Minibinder design against a CdiI immunity protein

The binder covers a stretch of helices and loops on a CdiI immunity protein domain-containing protein from Sphingomonadaceae. This surface has a largely hydrophobic middle, bordered by polar and acidic side chains.

Target sequence, which may be one domain of the protein: MMKTGKREQRDFAQRRWPLLSNLIGCYFNEDFDLLYDSLDGAVAAAARDGSLDHRRAILKEWRDWNSSVDMIGDLRPELKKCFSIAVRFRKPEEARHLMDDIYDSLMEGIRGETHRDI

Starting binder, 88 residues: LEKFKRELEELIKEIISKINDPKQYEELAKKANAMYEKWKDVPLPSKQTKLLKYAVQMANLLVQSIAHGGLMVDMIRPILERVLAKVN

In silico complex, binder last:
């Protein structure tokens, strides 16, 4: 089976995980440090921007994406091919750590808001 | 440089002012891309070029947001506000 080119993988990811794909493209592009100063700043912004419904929808996509890559040890090629991430990782675990930080930050923000509702 | 900053500020303010009117998104995207084409070969500080790239990216994303029921608009507004704050 011939394979899927980079454009096909990016298009597939954009169709399956559109909100997650756009989060990566908006907060982790090559110029992100102009707006956020650091990766931690970009993660914090990504996890707090938008409505509760928007953030819950990203979380749903994140879980679906994470299930699809659960057995992959090195996520760096996956993030580059599927999401065109511009962040450079020195070690394989850094790529998964970034994605985990996004999840953890989203969960923290959502929990804080839902406990305060009514 | 002052002309560029004024045009960029006006573009971003227009996008923010119309962000809740989906009928205007394609025109906003056209305006943003036209500004990019006008200025892409002019020597400008890299900061200013990056800010214009952000504005273009956000305007194009507004067009895409229609397919997602407007959820992405909630993310786009705070990004545009950050870009606007950096223009001057």
């Amino acid at each position: 089976m011939m394979k899927t080119g980079k454009r096909e993988q990016r298009d597939f990811a954009q169709r399956r995980w559109p909100l997650l794909s756009n989060l990566i493209g908006c907060y982790f592009n090559e110029d992100f440090d102009l707006l956020y100063d650091s990766l931690d700043g970009a993660v914090a912004a990504a996890a707090r921007d938008g409505s509760l419904d928007h953030r819950r929808a990203i979380l749903k996509e994140w879980r679906d994406w994470n299930s699809s890559v659960d057995m992959i040890g090195d996520l760096r090629p996956e993030l580059k091919k599927c999401f065109s991430i511009a962040v450079r990782f020195r070690k394989p675990e850094e790529a998964r750590h970034l994605m985990d930080d996004i999840y953890d930050s989203l969960m923290e923000g959502i929990r804080g808001e839902t406990h305060r509702d009514i | 440089l002052e002309k560029f900053k004024r045009e960029l500020e006006e573009l971003i303010k227009e996008i923010i002012s119309k962000i809740n009117d989906p009928k205007q998104y394609e025109e906003l995207a056209k305006k943003a891309n036209a500004m990019y084409e006008k200025w892409k070969d002019v020597p400008l500080p890299s900061k200013q070029t990056k800010l214009l790239k952000y504005a273009v990216q956000m305007a194009n994303l507004l067009v895409q947001s229609i397919a997602h029921g407007g959820l992405m608009v909630d993310m786009i507004r705070p990004i545009l506000e950050r870009v606007l704050a950096k223009v001057n």

The binder's third helix runs past target Pro18, Asn22, Cys26, Asp31 and Leu34. Its fourth lies across target Tyr27, Leu35, Tyr36 and the segment from Asp49 to His54. All structures and binding effects here are computed, and none is measured. Each step makes replacements in the working design, the best binder up to that point, and is compared with it.

Step 1. V83K is predicted to bind far more weakly. Binder Val83, on the fourth helix, rests against target Leu35, and with lysine the model cannot place the binder reliably. A long, charged side chain probably suits this hydrophobic contact poorly. Valine stays.

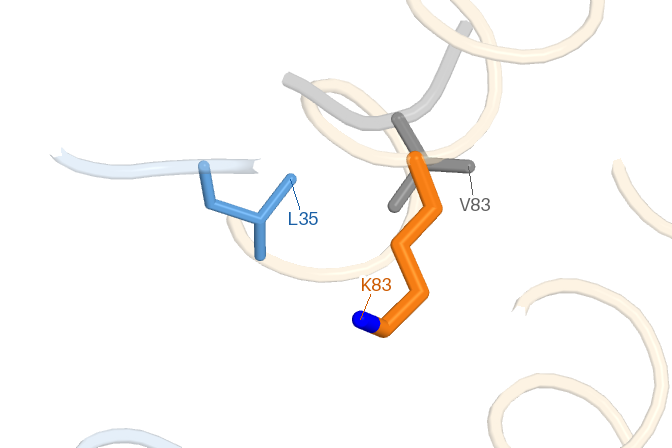
V83K beside target Leu35, with the old side chain in gray, the new one in orange and target residues in blue. In every panel, a dashed line is a polar contact in that particular model; the text counts only contacts that most of the models share.

Step 2. With K53A and L61R, both on the third helix, predicted binding is reduced. Alanine removes the salt bridge from binder Lys53 to target Asp31. Arginine turns the leucine's contact with target Asn22 into a hydrogen bond and reaches Gly25 and Cys26, but binder Tyr54 and Gln57 lose their hydrogen bonds to the target backbone. Either replacement could be responsible, and neither is kept.

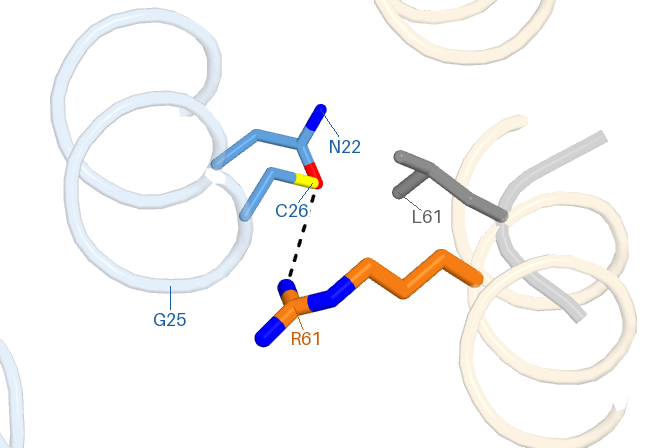
L61R with target Asn22, Gly25 and Cys26.

Step 3. K47Y with I79M is expected to hurt badly. Tyrosine settles against target Leu34, which binder Lys47 only grazes. Methionine keeps the hold of binder Ile79 on target Cys26 and Tyr27 and adds Leu35. These gains do not explain the drop, though flexible methionine may fit less snugly than branched isoleucine. Both are dropped.

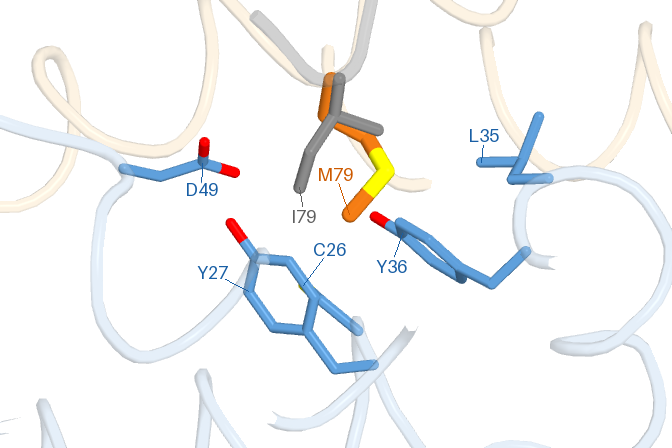
I79M among target Cys26, Tyr27, Leu35, Tyr36 and Asp49.

Step 4. M72F leaves predicted binding essentially unchanged. On the fourth helix, phenylalanine keeps the methionine's contacts with target Leu19 and Asn22 and adds Pro18, while binder Leu71 slips off target His54. The site seems to accept either large hydrophobic side chain, and the working design retains methionine.

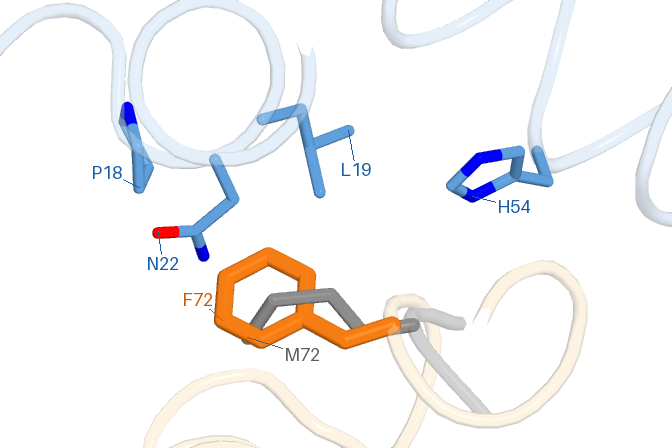
M72F near target Pro18, Leu19, Asn22 and His54.

Step 5. D74Q is expected to make little difference. Binder Asp74 touches target Gly50 and hydrogen-bonds to Ser51. The longer glutamine bonds to the backbone of that serine and reaches target His54. One polar arrangement apparently substitutes for another, so aspartate remains.

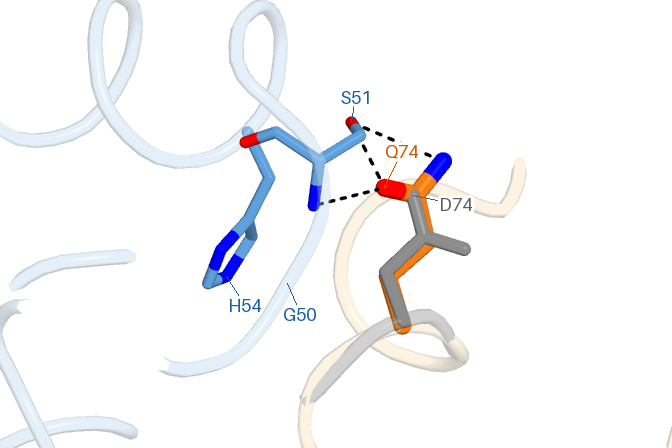
D74Q beside target Gly50, Ser51 and His54.

Step 6. The binder carrying Y54L and V83Y is predicted to bind more weakly. Binder Tyr54, on the third helix, hydrogen-bonds to target Asn29 and the Asp31 backbone and lies against Leu35. Leucine makes neither bond and only skims this region, while the new Tyr83 still meets target Leu35. Losing the ring at position 54 is a plausible cause, but extra bulk at 83 may contribute. The pair is set aside.

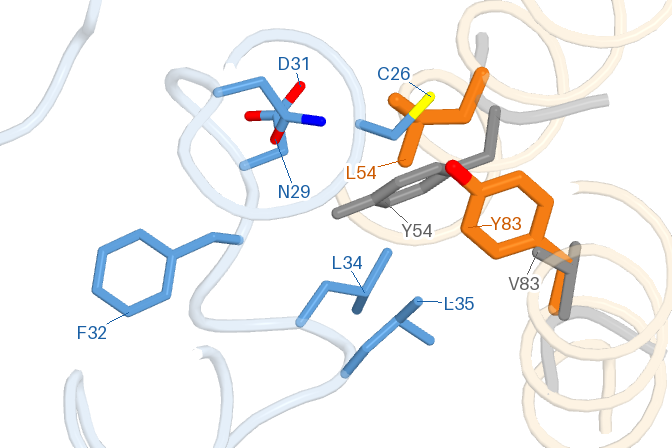
Y54L and V83Y with target Asn29, Asp31, Leu34 and Leu35.

Step 7. Predicted binding is about the same with H68N. Binder His68, on the third helix, leans on target Pro18, whereas the smaller asparagine just brushes Leu19. The proline contact therefore seems to contribute little. Histidine is retained.

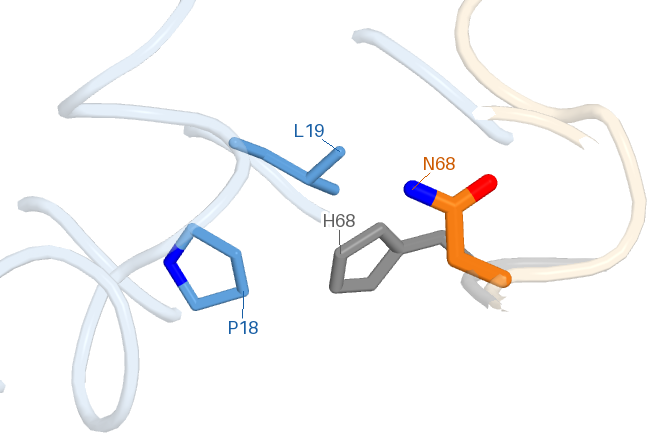
H68N near target Pro18 and Leu19.

Step 8. With I79L and K86Y, predicted binding is sharply reduced. Leucine meets target Cys26 and Tyr27 as isoleucine does. Tyrosine, replacing a lysine that hardly reaches the target, contacts Leu35 and hydrogen-bonds to its backbone. Elsewhere, binder Lys53 loses its salt bridge and binder Leu61 leaves target Asn22. The pair may shift the third helix away from its partners, and it is not carried forward.

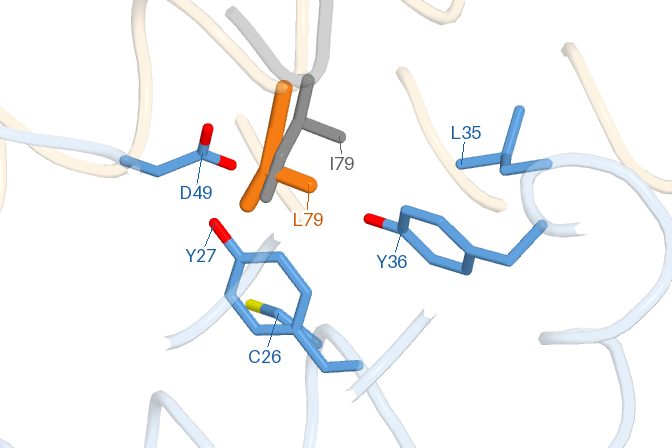
I79L among target Cys26, Tyr27, Leu35, Tyr36 and Asp49.

Step 9. L61V together with I79G is expected to hurt severely. No dependable bound arrangement emerges, so the new contacts are unknown. Valine shortens the side chain facing target Asn22, and glycine removes the one covering target Cys26 and Tyr27. Glycine also tends to destabilize helices, but the two effects cannot be separated. The working design is unaltered.

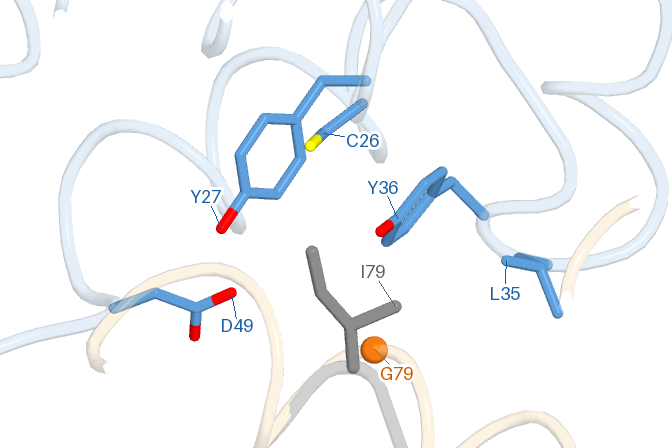
I79G with target Cys26, Tyr27, Leu35, Tyr36 and Asp49.

Step 10. M75L has no clear effect on predicted binding. Binder Met75, on the fourth helix, spans target Asn22, Cys26, Tyr27 and His54. Leucine keeps the latter two and adds Asp49, while binder Met58 loses target Cys26. Hydrophobic contact with the target's tyrosine and histidine rings may be sufficient here. Methionine stays.

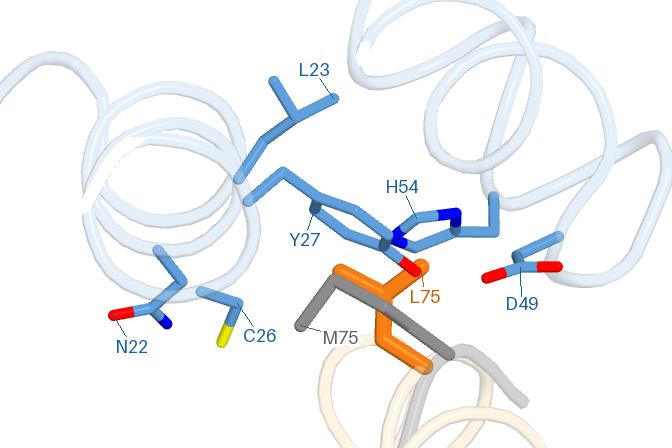
M75L with target Asn22, Cys26, Tyr27, Asp49 and His54.

Step 11. The combination of K53N and M75Y is predicted to bind more weakly. Tyrosine preserves the methionine's contacts and also reaches target Leu23, hydrogen-bonding to its backbone. Asparagine, short and neutral, gives up the salt bridge to target Asp31. As in step 2, the lost charge may matter, although the tyrosine could also crowd its site. Neither is adopted.

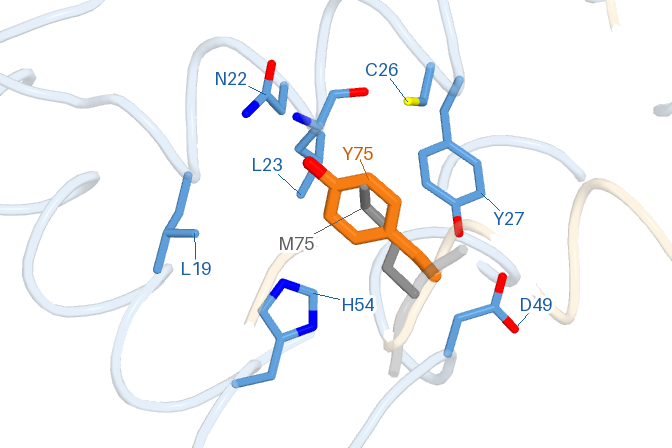
M75Y with target Asn22, Leu23, Cys26, Tyr27 and His54.

Step 12. L61F is expected to hurt. The ring contacts target Cys26 in place of the leucine's partner, Asn22, and binder Lys50 comes away from target Leu34. The rigid, larger side chain may disturb how the third helix sits. Leucine is kept.

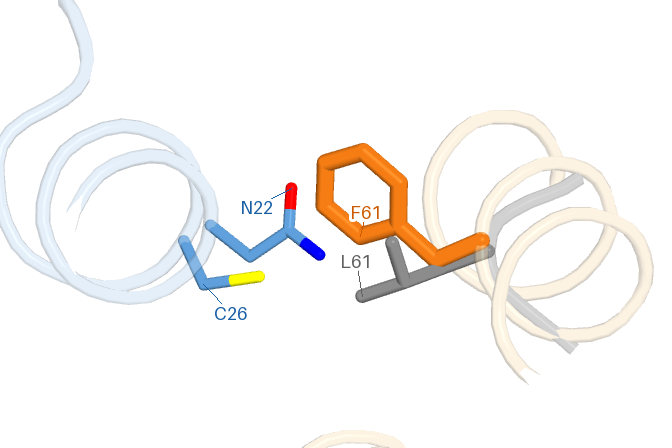
L61F beside target Asn22 and Cys26.

Step 13. M58I and L71G together reduce predicted binding. Isoleucine scarcely reaches target Cys26, which binder Met58 contacts from the third helix. On the fourth, glycine trades the leucine's packing against target Asp53 and His54 for a backbone hydrogen bond to that histidine. Binder Lys53 also loses its salt bridge, and binder Met75 leaves target Cys26. Looser packing is a likely cause, and both replacements are discarded.

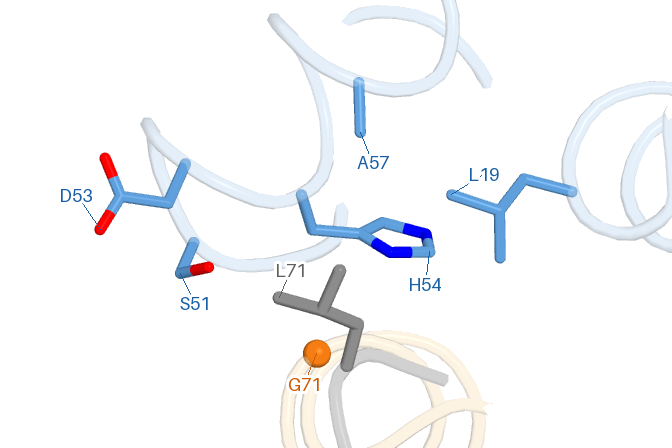
L71G near target Ser51, Asp53, His54 and Ala57.

Step 14. With K47I and Y54W, predicted binding is improved. Isoleucine gives the third helix a hydrophobic contact with target Leu34, where lysine makes only a glancing one. Tryptophan gives up the tyrosine's hydrogen bonds and its contact with target Asp31, but keeps Asn29 and Leu35 and extends to Cys26 and Tyr36. Broader hydrophobic coverage probably outweighs the lost bonds, though neither replacement is tested alone. Both enter the working design.

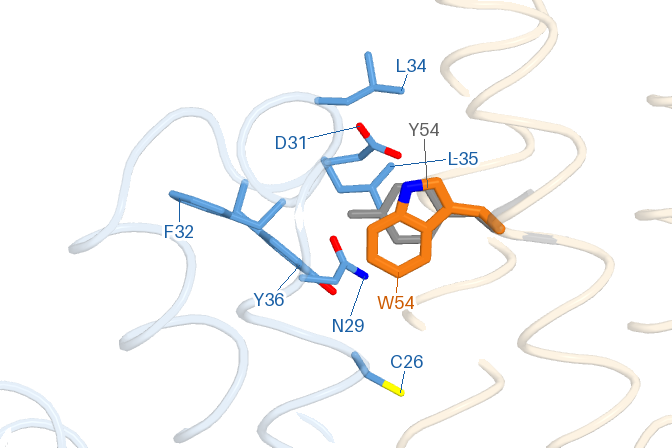
Y54W with target Cys26, Asn29, Asp31, Leu35 and Tyr36.

Step 15. R82Q is predicted to bind much more weakly. From the fourth helix, binder Arg82 lies along target Leu35 and Tyr36 and forms a salt bridge with Asp49. Glutamine still touches the leucine and hydrogen-bonds to the tyrosine, but cannot supply the charge pair. This single replacement suggests that arginine's charge and reach matter greatly, and arginine stays.

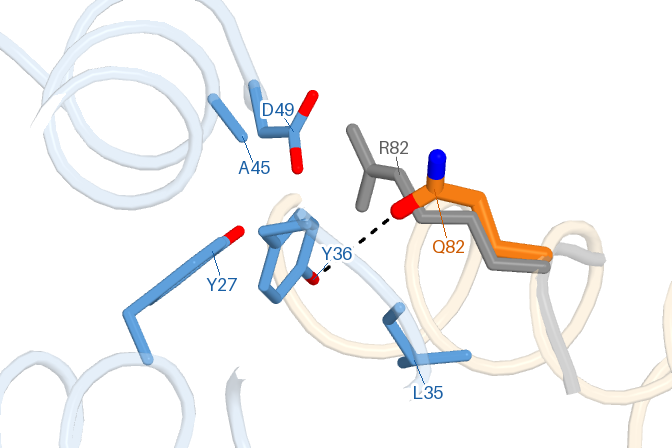
R82Q with target Leu35, Tyr36 and Asp49.

Step 16. P78A is expected to help. Binder Pro78 and its replacement both touch target Asp49, and binder Asp74 actually loses its hydrogen bond to target Ser51, so the contacts do not account for the gain. Alanine restores a backbone hydrogen-bond donor that proline lacks, which may steady the fourth helix. It joins the working design.

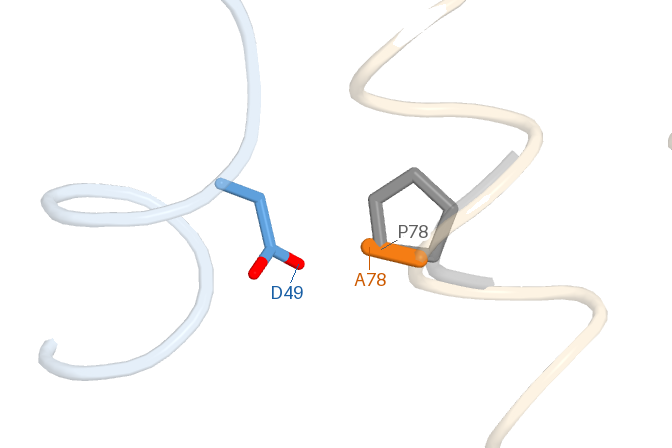
P78A beside target Asp49.

Step 17. Predicted binding is greatly reduced by L61A with V83L. Binder Leu61 now only grazes target Asn22 and Cys26, and alanine makes no lasting contact. Leucine at 83 still meets target Leu35, but binder Lys50 loses target Leu34 and binder Trp54 loses target Cys26. One or both replacements may unsettle the neighbouring side chains, and neither is kept.

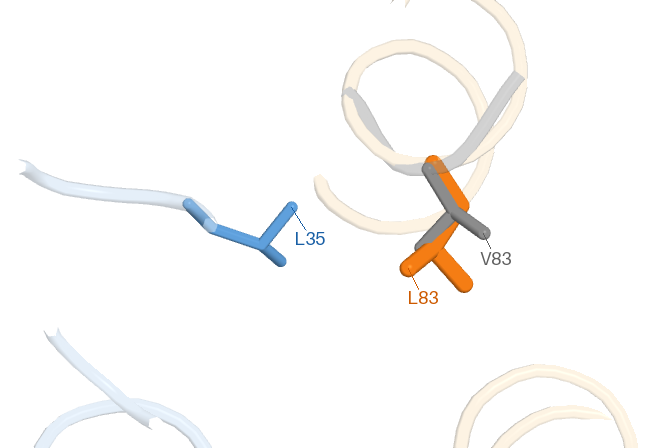
V83L beside target Leu35.

Step 18. T49S leaves predicted binding much as it is. Neither threonine nor serine at this third-helix position makes a persistent contact with the target, which fits the neutral result. Threonine remains.

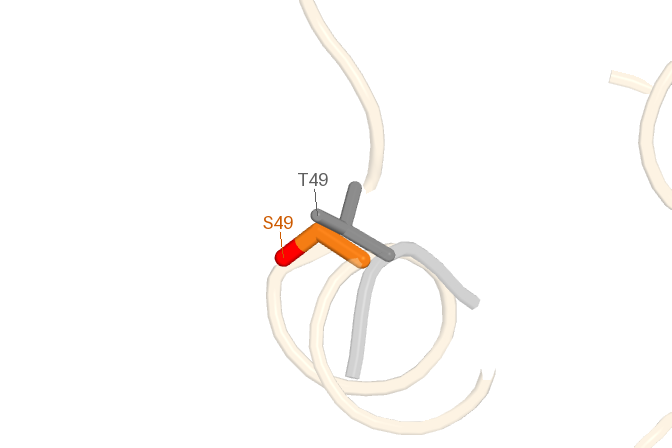
T49S, with no target residue close enough to be drawn.

The best design overall is the one reached in step 16, carrying K47I, Y54W and P78A. It is predicted to bind more tightly than the starting binder, and its interface is modelled with confidence.

Final binder: LEKFKRELEELIKEIISKINDPKQYEELAKKANAMYEKWKDVPLPSIQTKLLKWAVQMANLLVQSIAHGGLMVDMIRAILERVLAKVN

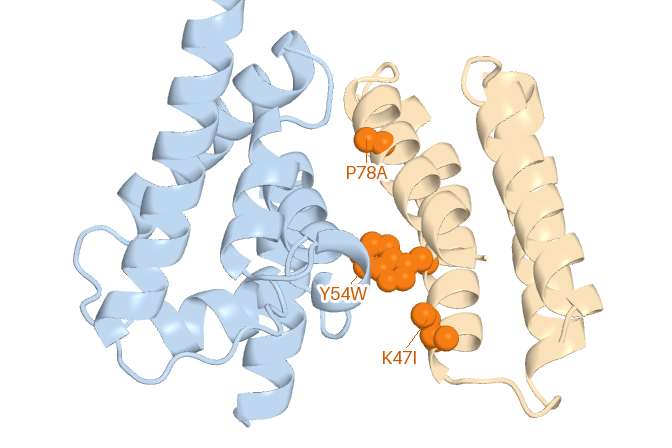
The whole final complex, with the target in pale blue, the binder in pale orange and the side chains that differ from the start as orange spheres.

The predictions favor hydrophobic coverage of target Cys26, Tyr27, Leu34, Leu35 and Tyr36. On the binder, that means tryptophan at 54 together with isoleucine at 47, supported by Leu51, Ile79 and compact Val83. Every step that alters position 79 is predicted to hurt greatly, though each includes a second replacement. Binder Leu71, Met72 and Met75 extend the coverage toward target Leu19 and His54, with phenylalanine tolerated at 72 and leucine at 75.

Around this core, the predictions favor positive charges facing the target's acidic residues. The strongest case is binder Arg82 against target Asp49. Binder Lys50 pairs with target Asp31, and binder Lys53 with target Glu30 in the final model, although neither lysine is tested alone. Alanine is preferred to proline at binder position 78, while positions 49, 68 and 74 accept the polar alternatives tried.

The predictions argue most clearly against lysine at binder position 83 and glutamine at 82. They also favor leaving binder Leu61 in place despite its light contact, since phenylalanine alone and every pair involving that position fare worse. The glycines tried in the fourth helix are best avoided too, although both come in pairs. Added contacts are a poor guide by themselves, as several designs gain them and are still predicted to bind more weakly.